# Substitutions in a minibinder against a Sphingomonas MPN domain protein

The target is an MPN domain-containing protein from Sphingomonas, possibly a single domain of it, with this sequence: MEQAHVHLPLERLAALEIGPLGATIALFAPIATVCEEIAVFAYLGPEWRLLGMRHVPSGLADAVTISLREIVTDALAFDCLAVVMAHNHPSGDPTPSNADYAFTRRLAYALDLVGVRLFDHLVIACDGCESFRQRGLL

The site combines a largely hydrophobic helical surface with adjoining strands and loops, and includes several arginines.

The starting design is a three-helix minibinder of 70 residues: MELLKFKSFKELLEAWAEQVTEEEIEELKKLHAIFRNKDASSEERDDAPIKIMLIALKIFKRVIKKRREQ

Predicted starting complex, target first:
Amino acid sequence: MEQAHVHLPLERLAALEIGPLGATIALFAPIATVCEEIAVFAYLGPEWRLLGMRHVPSGLADAVTISLREIVTDALAFDCLAVVMAHNHPSGDPTPSNADYAFTRRLAYALDLVGVRLFDHLVIACDGCESFRQRGLL
Amino acid sequence: MELLKFKSFKELLEAWAEQVTEEEIEELKKLHAIFRNKDASSEERDDAPIKIMLIALKIFKRVIKKRREQ
């Protein structure tokens, strides 16, 4: 039964109701299955219910290849209350770039204007993971 | 980066489950209970998701490290 923790935690995780843990794990799935730089957006309703997800390919980290309009359009279409985004750094360094900061600020502002909270931005890399909220940047 | 390369979502969940500790499961349960508690202040209920996400990131970091070690 000592080994139950290694082999059974999935059942215990599944017993946790839909909420922030489920949304966080869902954000990691697309990032973990591709070798290229992508960004993922989770659109959340009340109680952090996952209403939808979108992933976009390379270039999102510097914000030149995706429009804030598309993200705001999604947020409105899902009628979400909050957005969490994540992206990976293939370099292995999870430190947010200046472009990441600039994009995150612009996105937070745009979403705020339509009553949607950008709850966090996670940067995921081989050497670790960083949270904008944990760093006090949101 | 090969460490973030999983063949499926199921494989990712299994790797994650291997790294989560019993203490983390219990803390996650407590935080989800706070999140769902309508009698908790809005401040407490907003803090709970942040703490849950931070725990999830910590576990994911261990998953990354374990995969790099093979």

All structures and binding effects described here are computed and would need confirming by experiment. Each candidate is made from, and compared with, the best design so far, called the parent.

## The binder's N-terminal loop and first helix

The predicted effect of F9->N with W16->Y is an increase in binding. Binder F9 lies against target I25, A26 and A29, whereas N9 only grazes the alanines. Binder Y16 keeps the tryptophan's contact with target I25 but not with L13 or L21. Elsewhere, binder L12, L13 and I25 gain contacts with target I25, A14 and R12, respectively. Smaller side chains may let the helices settle differently, though neither substitution can be credited alone. Both are carried forward.

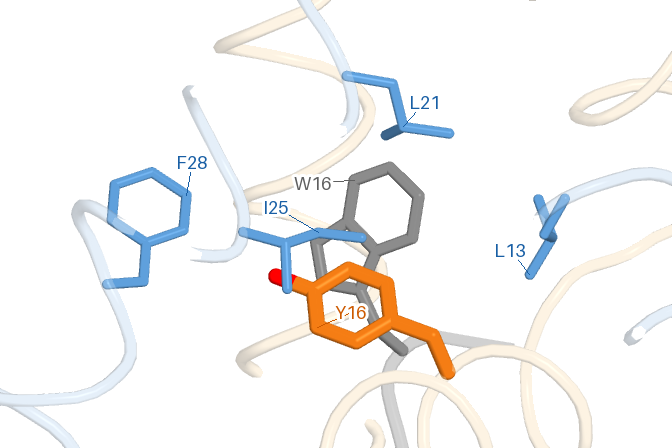
W16->Y beside target L13, L21, I25 and F28, with the old side chain gray, the new one orange and target residues blue. Only one of the repeated predictions is pictured each time, with dashes for its possible hydrogen bonds; the text counts only contacts that most of the models share.

For this binder, L3->Q with S42->Q is predicted to help binding. Binder L3 only brushes target A32 and E36, and in this comparison neither glutamine holds a steady contact, so the contacts leave the gain unexplained. This candidate becomes the parent.

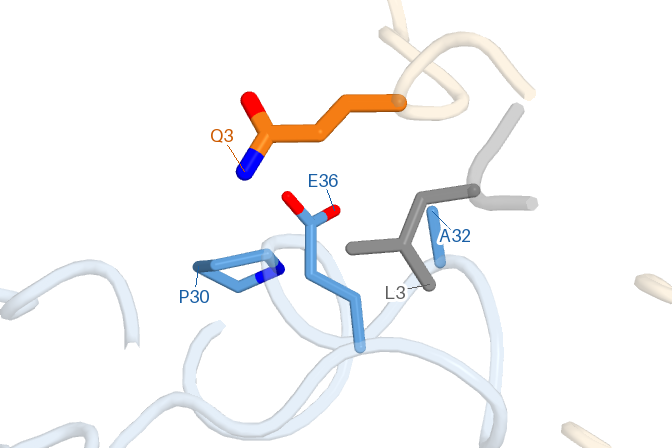
L3->Q near target P30, A32 and E36, with the old binder laid onto the new pose.

## The surfaces around target W48, R117 and R12

Given F35->H and D46->N, the candidate is expected to fall far short of the parent in binding. In the parent, binder F35 covers target P20, E47 and W48, while binder D46 forms a salt bridge with target R117 and rests on F119. The candidate cannot be placed on the target with confidence, so blaming the loss of hydrophobic surface and negative charge is an inference.

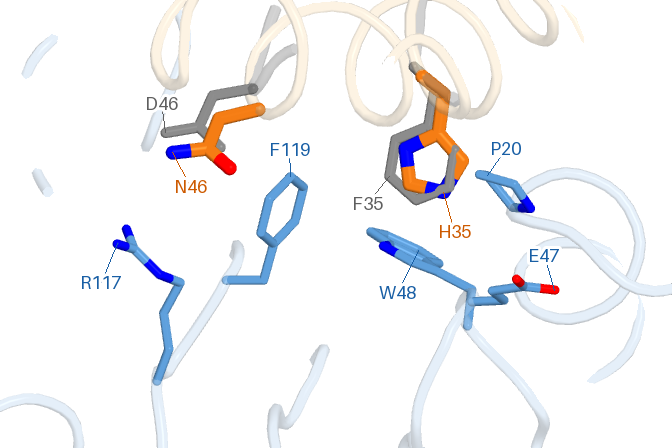
F35->H and D46->N with target P20, E47, W48, R117 and F119.

With E26->L and Q42->S, predicted affinity decreases. Binder E26 forms a salt bridge with target R12, which the uncharged leucine hardly reaches. That loss is a plausible cause, but the return to serine at binder position 42 may contribute, although neither side chain there has a lasting target contact.

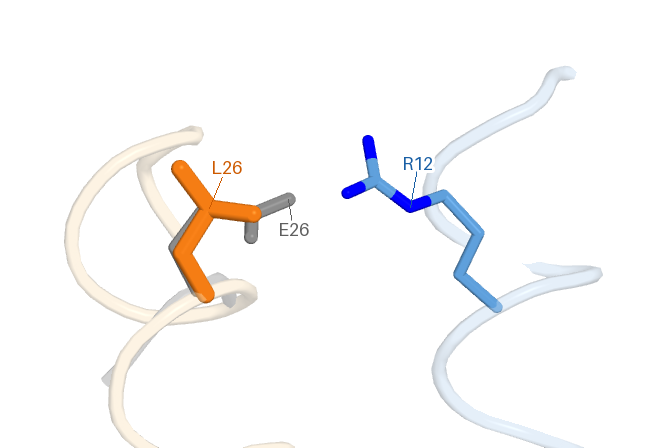
E26->L beside target R12.

One would expect the candidate with R36->N and P49->W to bind much more weakly than the parent. Binder N36 lacks the arginine's hydrogen bond to the backbone of target I18. Binder P49 fits against target P20, W48 and F119, whereas tryptophan meets P20, T24 and V84 and hydrogen-bonds to D120. Binder F35, I50 and M53 also lose contacts, suggesting that the large ring disturbs the surrounding fit.

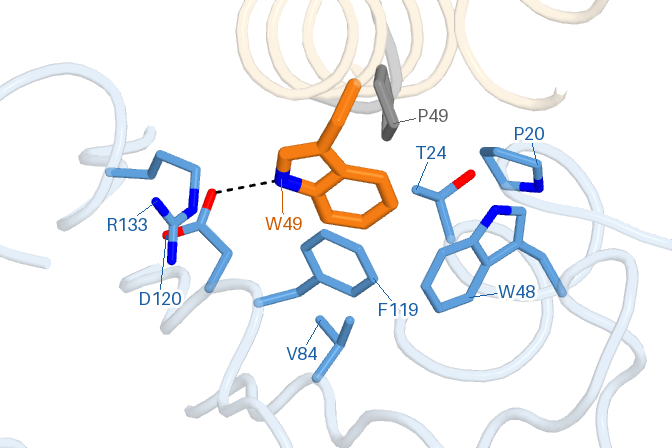
P49->W among target P20, T24, W48, V84, F119 and D120.

The computed change for A17->T with I25->V is a decrease in binding. Binder A17 sits against target P9 and L10, and threonine trades L10 for L13. Shortening binder I25 gives up target P9 and most of the contact with R12. Binder L13 and L28 also part from target A14 and L21, respectively, consistent with a looser fit along the target's helices.

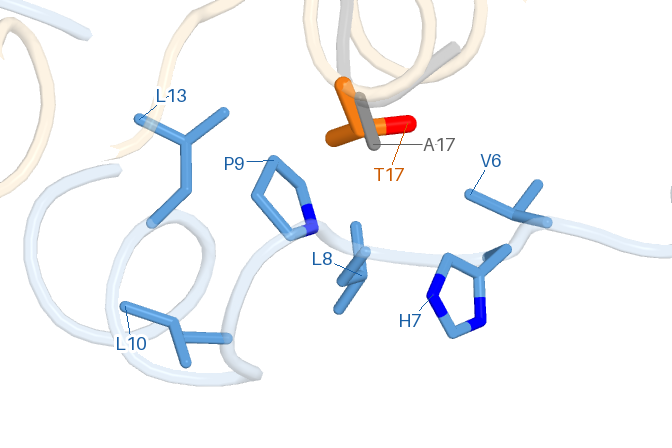
A17->T near target P9, L10 and L13.

For this binder, L12->V with D46->N is predicted to hinder binding. Binder V12 still reaches target I25, but neutral N46 loses the salt bridge and only skims target R117 and F119. Binder L54 gains target Q134, while binder L28 loses target L21. The missing charge pair is the likeliest explanation, though it is not isolated.

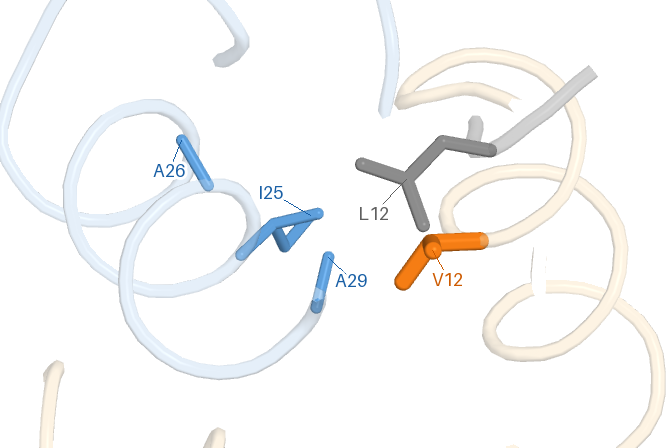
L12->V beside target I25, A26 and A29.

Given D46->Y and P49->F, binding is expected to fall far below the parent's. No reliable bound arrangement emerges. The aromatic rings replace the acid that pairs with target R117 and the compact proline beside target P20, W48 and F119, and may overcrowd this patch. The parent is retained.

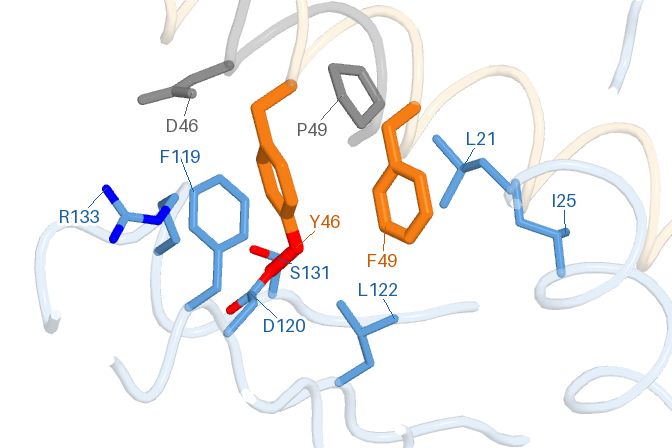
D46->Y and P49->F with target L21, I25, F119, D120, L122, S131 and R133.

## The binder's second helix and its neighbors

With K29->Y alone, predicted affinity increases greatly. Binder K29 holds a positive charge close to target R12. Tyrosine removes that charge, lies against target R12 and L16, and hydrogen-bonds to the R12 backbone. Relief of repulsion and the added contacts probably both contribute. This candidate becomes the parent.

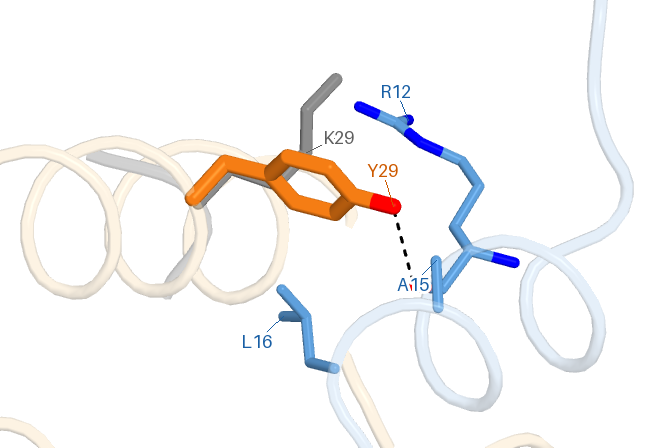
K29->Y beside target R12, A15 and L16.

One would expect the E22->D candidate to bind about as tightly as the parent. Binder E22 forms a salt bridge with target R12, while the shorter aspartate has no persistent contact. The bridge appears dispensable, perhaps because binder E26 also pairs with that arginine. The substitution is not kept.

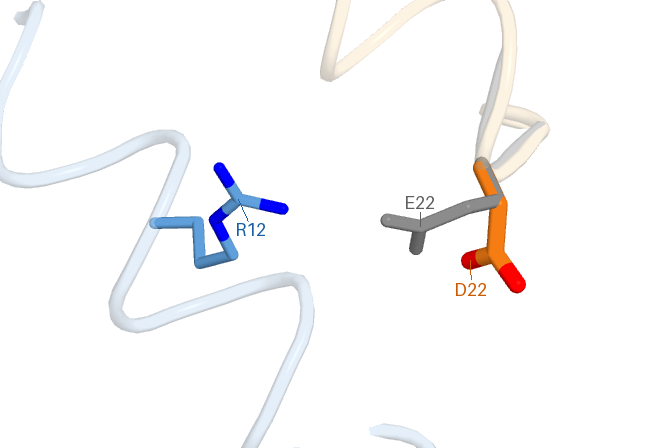
E22->D beside target R12.

The predicted effect of V20->I with Y29->K is a large decrease in binding. Either side chain at binder loop position 20 contacts target L13. Lysine, however, gives up the tyrosine's packing and hydrogen bond and restores the like charge near target R12, which probably accounts for most of the decline.

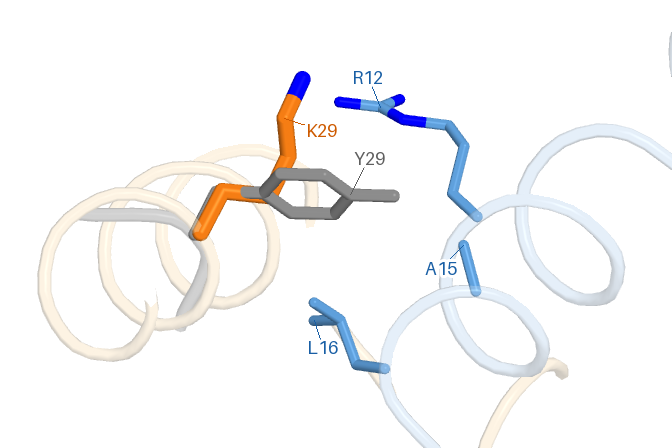
Y29->K beside target R12, A15 and L16.

For this binder, E22->D with I52->V is modelled as roughly binding-neutral. The salt bridge from binder position 22 to target R12 again disappears, while V52, in the third helix, preserves the contacts with target P20 and L21. A slightly smaller hydrophobic residue seems tolerated there, but the parent stands.

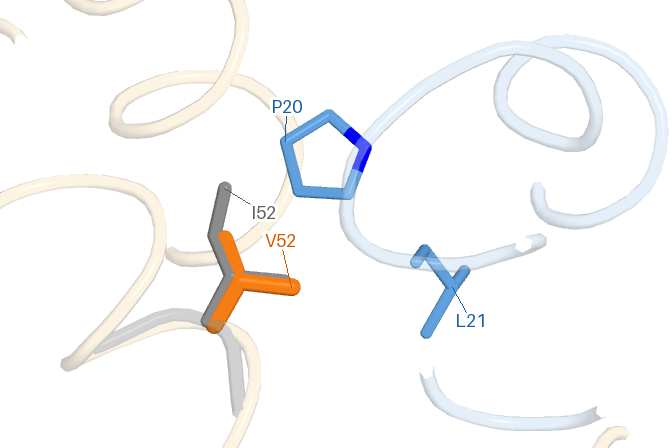
I52->V against target P20 and L21.

Given E26->R and I64->N, the candidate is expected to fall short of the parent in binding. Binder R26 replaces the salt bridge to target R12 with a like charge that scarcely touches it. Polar N64 largely withdraws from target A32, where the isoleucine rested. Either loss could matter, although both candidates that remove E26 fare worse.

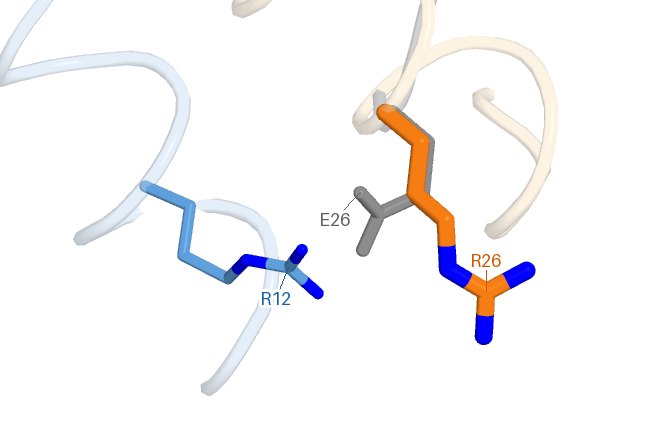
E26->R beside target R12.

## The binder's third helix and the target's strands

With K61->W, predicted affinity stays about the same. Binder W61 keeps the hydrogen bond to the backbone of target A125 and spreads over I124, A125 and C126, while binder M53 loses target F119. The gain and loss may cancel, and the parent keeps its lysine.

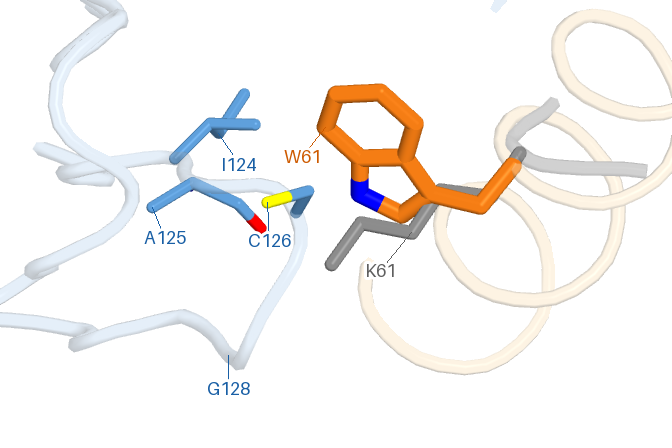
K61->W near target I124, A125, C126 and G128.

One would expect the candidate with Y29->H and I50->H to bind more weakly than the parent. Binder H29 retains the backbone hydrogen bond and the contact with target L16, but no longer lies against R12. Binder H50 meets the same target F119, R133 and Q134 as isoleucine, and binder K61 gains target G128. The smaller ring at position 29, greater polarity at 50, or both may be responsible.

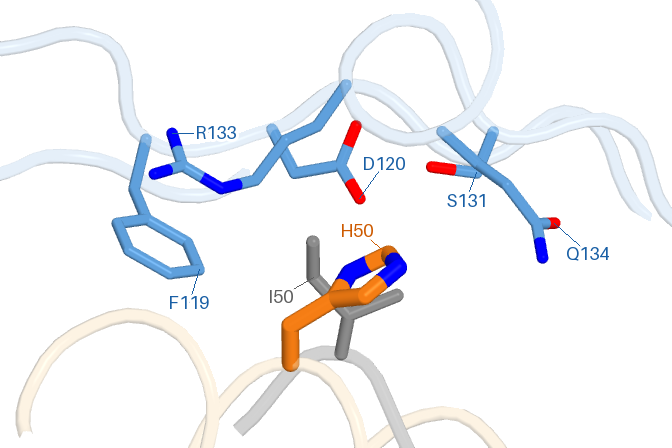
I50->H among target F119, D120, S131, R133 and Q134.

The computed change for K5->L with L57->P is a large decrease in binding. Binder position 5 only grazes target T33 either way. Binder L57 contacts target F28, I124 and C129; proline loses I124, and the hydrogen bond from binder K61 to target A125 also disappears. Proline lacks the backbone NH that a helix uses for hydrogen bonding, so it probably distorts this segment.

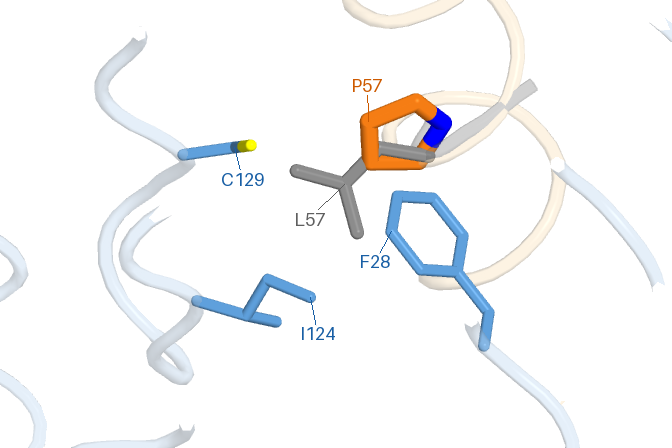
L57->P against target F28, I124 and C129.

## The surface around target L21

For this binder, H32->L with D46->Y is predicted to hinder binding severely. Binder H32 touches target L16, P20 and L21 and hydrogen-bonds to the L21 backbone, whereas leucine keeps only L16. Binder L28 also loses target L21. Binder Y46 stays against target F119 and exchanges the salt bridge for hydrogen bonds to target R117 and R133, which apparently do not offset the combined losses.

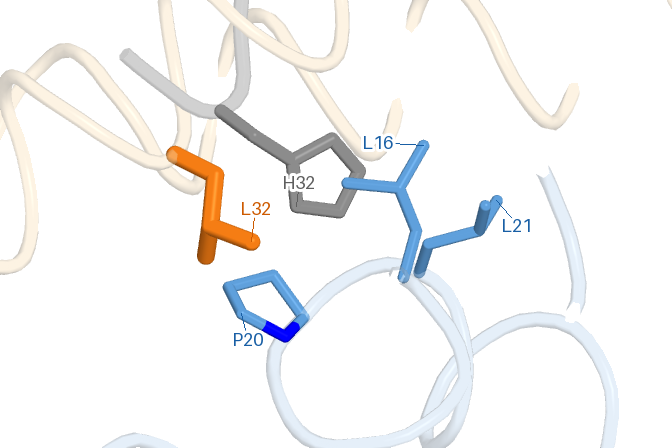
H32->L beside target L16, P20 and L21.

Given L12->M and L28->Y, the candidate is expected to trail the parent in binding by a wide margin. Binder M12 maintains the contact with target I25. Binder L28 rests on target L21, but tyrosine makes only glancing contact with L16 and L21. Binder A17 loses target P9 and L10, and binder V20 loses target L13, although binder K5 gains target T33. The larger ring may push this part of the binder out of position.

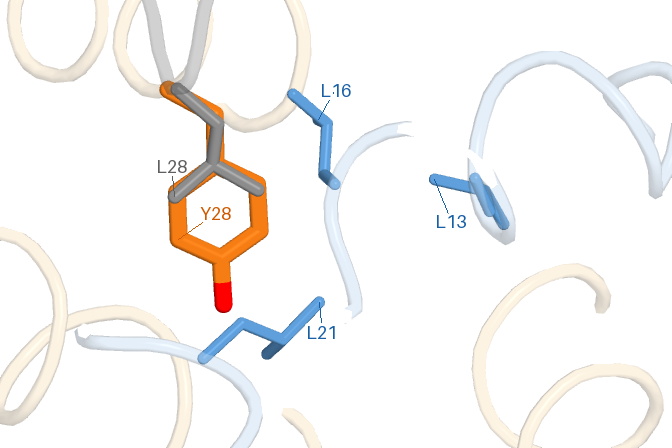
L28->Y near target L13, L16 and L21.

With L28->V and A56->F, predicted affinity decreases sharply. Binder position 28 shifts from target L21 to L16, and position 56 from target T24 to L13. Binder D47 gains a salt bridge to target R133 and binder I50 gains packing, but binder L13, Y16 and V20 lose contacts with the target's helices. This pattern suggests that the binder shifts, possibly to accommodate the phenylalanine.

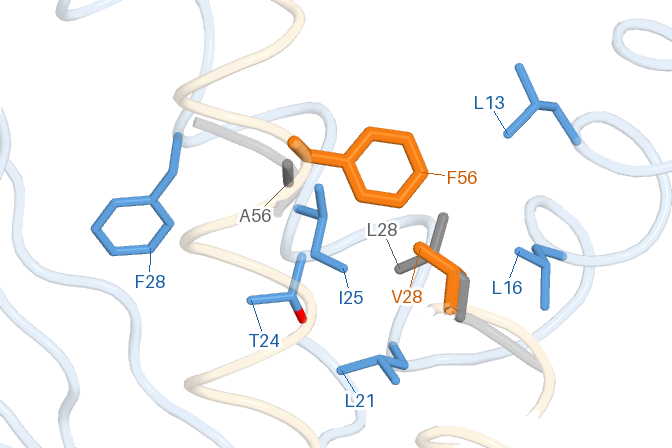
A56->F and L28->V with target L13, L16, L21, T24, I25 and F28.

## The whole interface

The best design overall is the K29->Y candidate, which also carries L3->Q, F9->N, W16->Y and S42->Q. It is predicted to bind far better than the starting design, and its interface is modelled with confidence.

Its sequence is: MEQLKFKSNKELLEAYAEQVTEEEIEELYKLHAIFRNKDASQEERDDAPIKIMLIALKIFKRVIKKRREQ

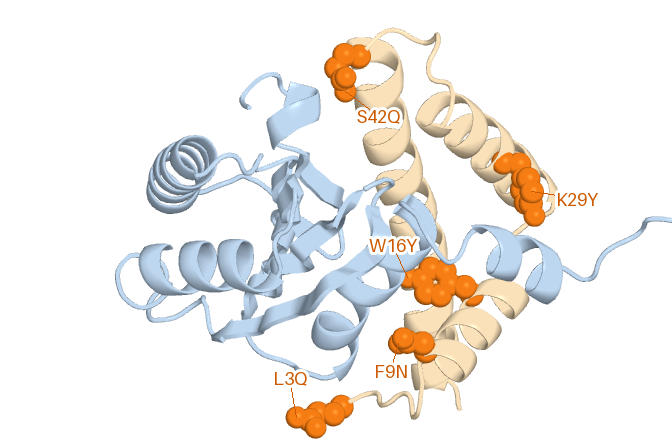
The final complex, with the target pale blue, the binder pale orange and side chains that differ from the start as orange spheres.

The predictions most clearly favor tyrosine over lysine at binder position 29, where the ring meets target R12 and L16. Less directly, since the evidence comes from paired substitutions, they favor acids at binder positions 26 and 46, facing target R12 and R117. On the hydrophobic surface around target P20, L21, T24, W48 and F119, they favor binder L28, hydrogen-bonding H32, aromatic F35, aliphatic I50, and compact P49 and A56. Binder A17 and I25 cover target P9, while binder L57 extends the interface to target F28 and I124. At binder positions 9 and 16, asparagine and tyrosine together are preferred to the larger original pair.

Binder positions 22, 52 and 61 tolerate the replacements tried with little predicted change. The predictions weigh against positive charge near target R12, loss of the acid facing target R117, bulky rings at binder positions 28, 49 and 56, and proline at binder position 57.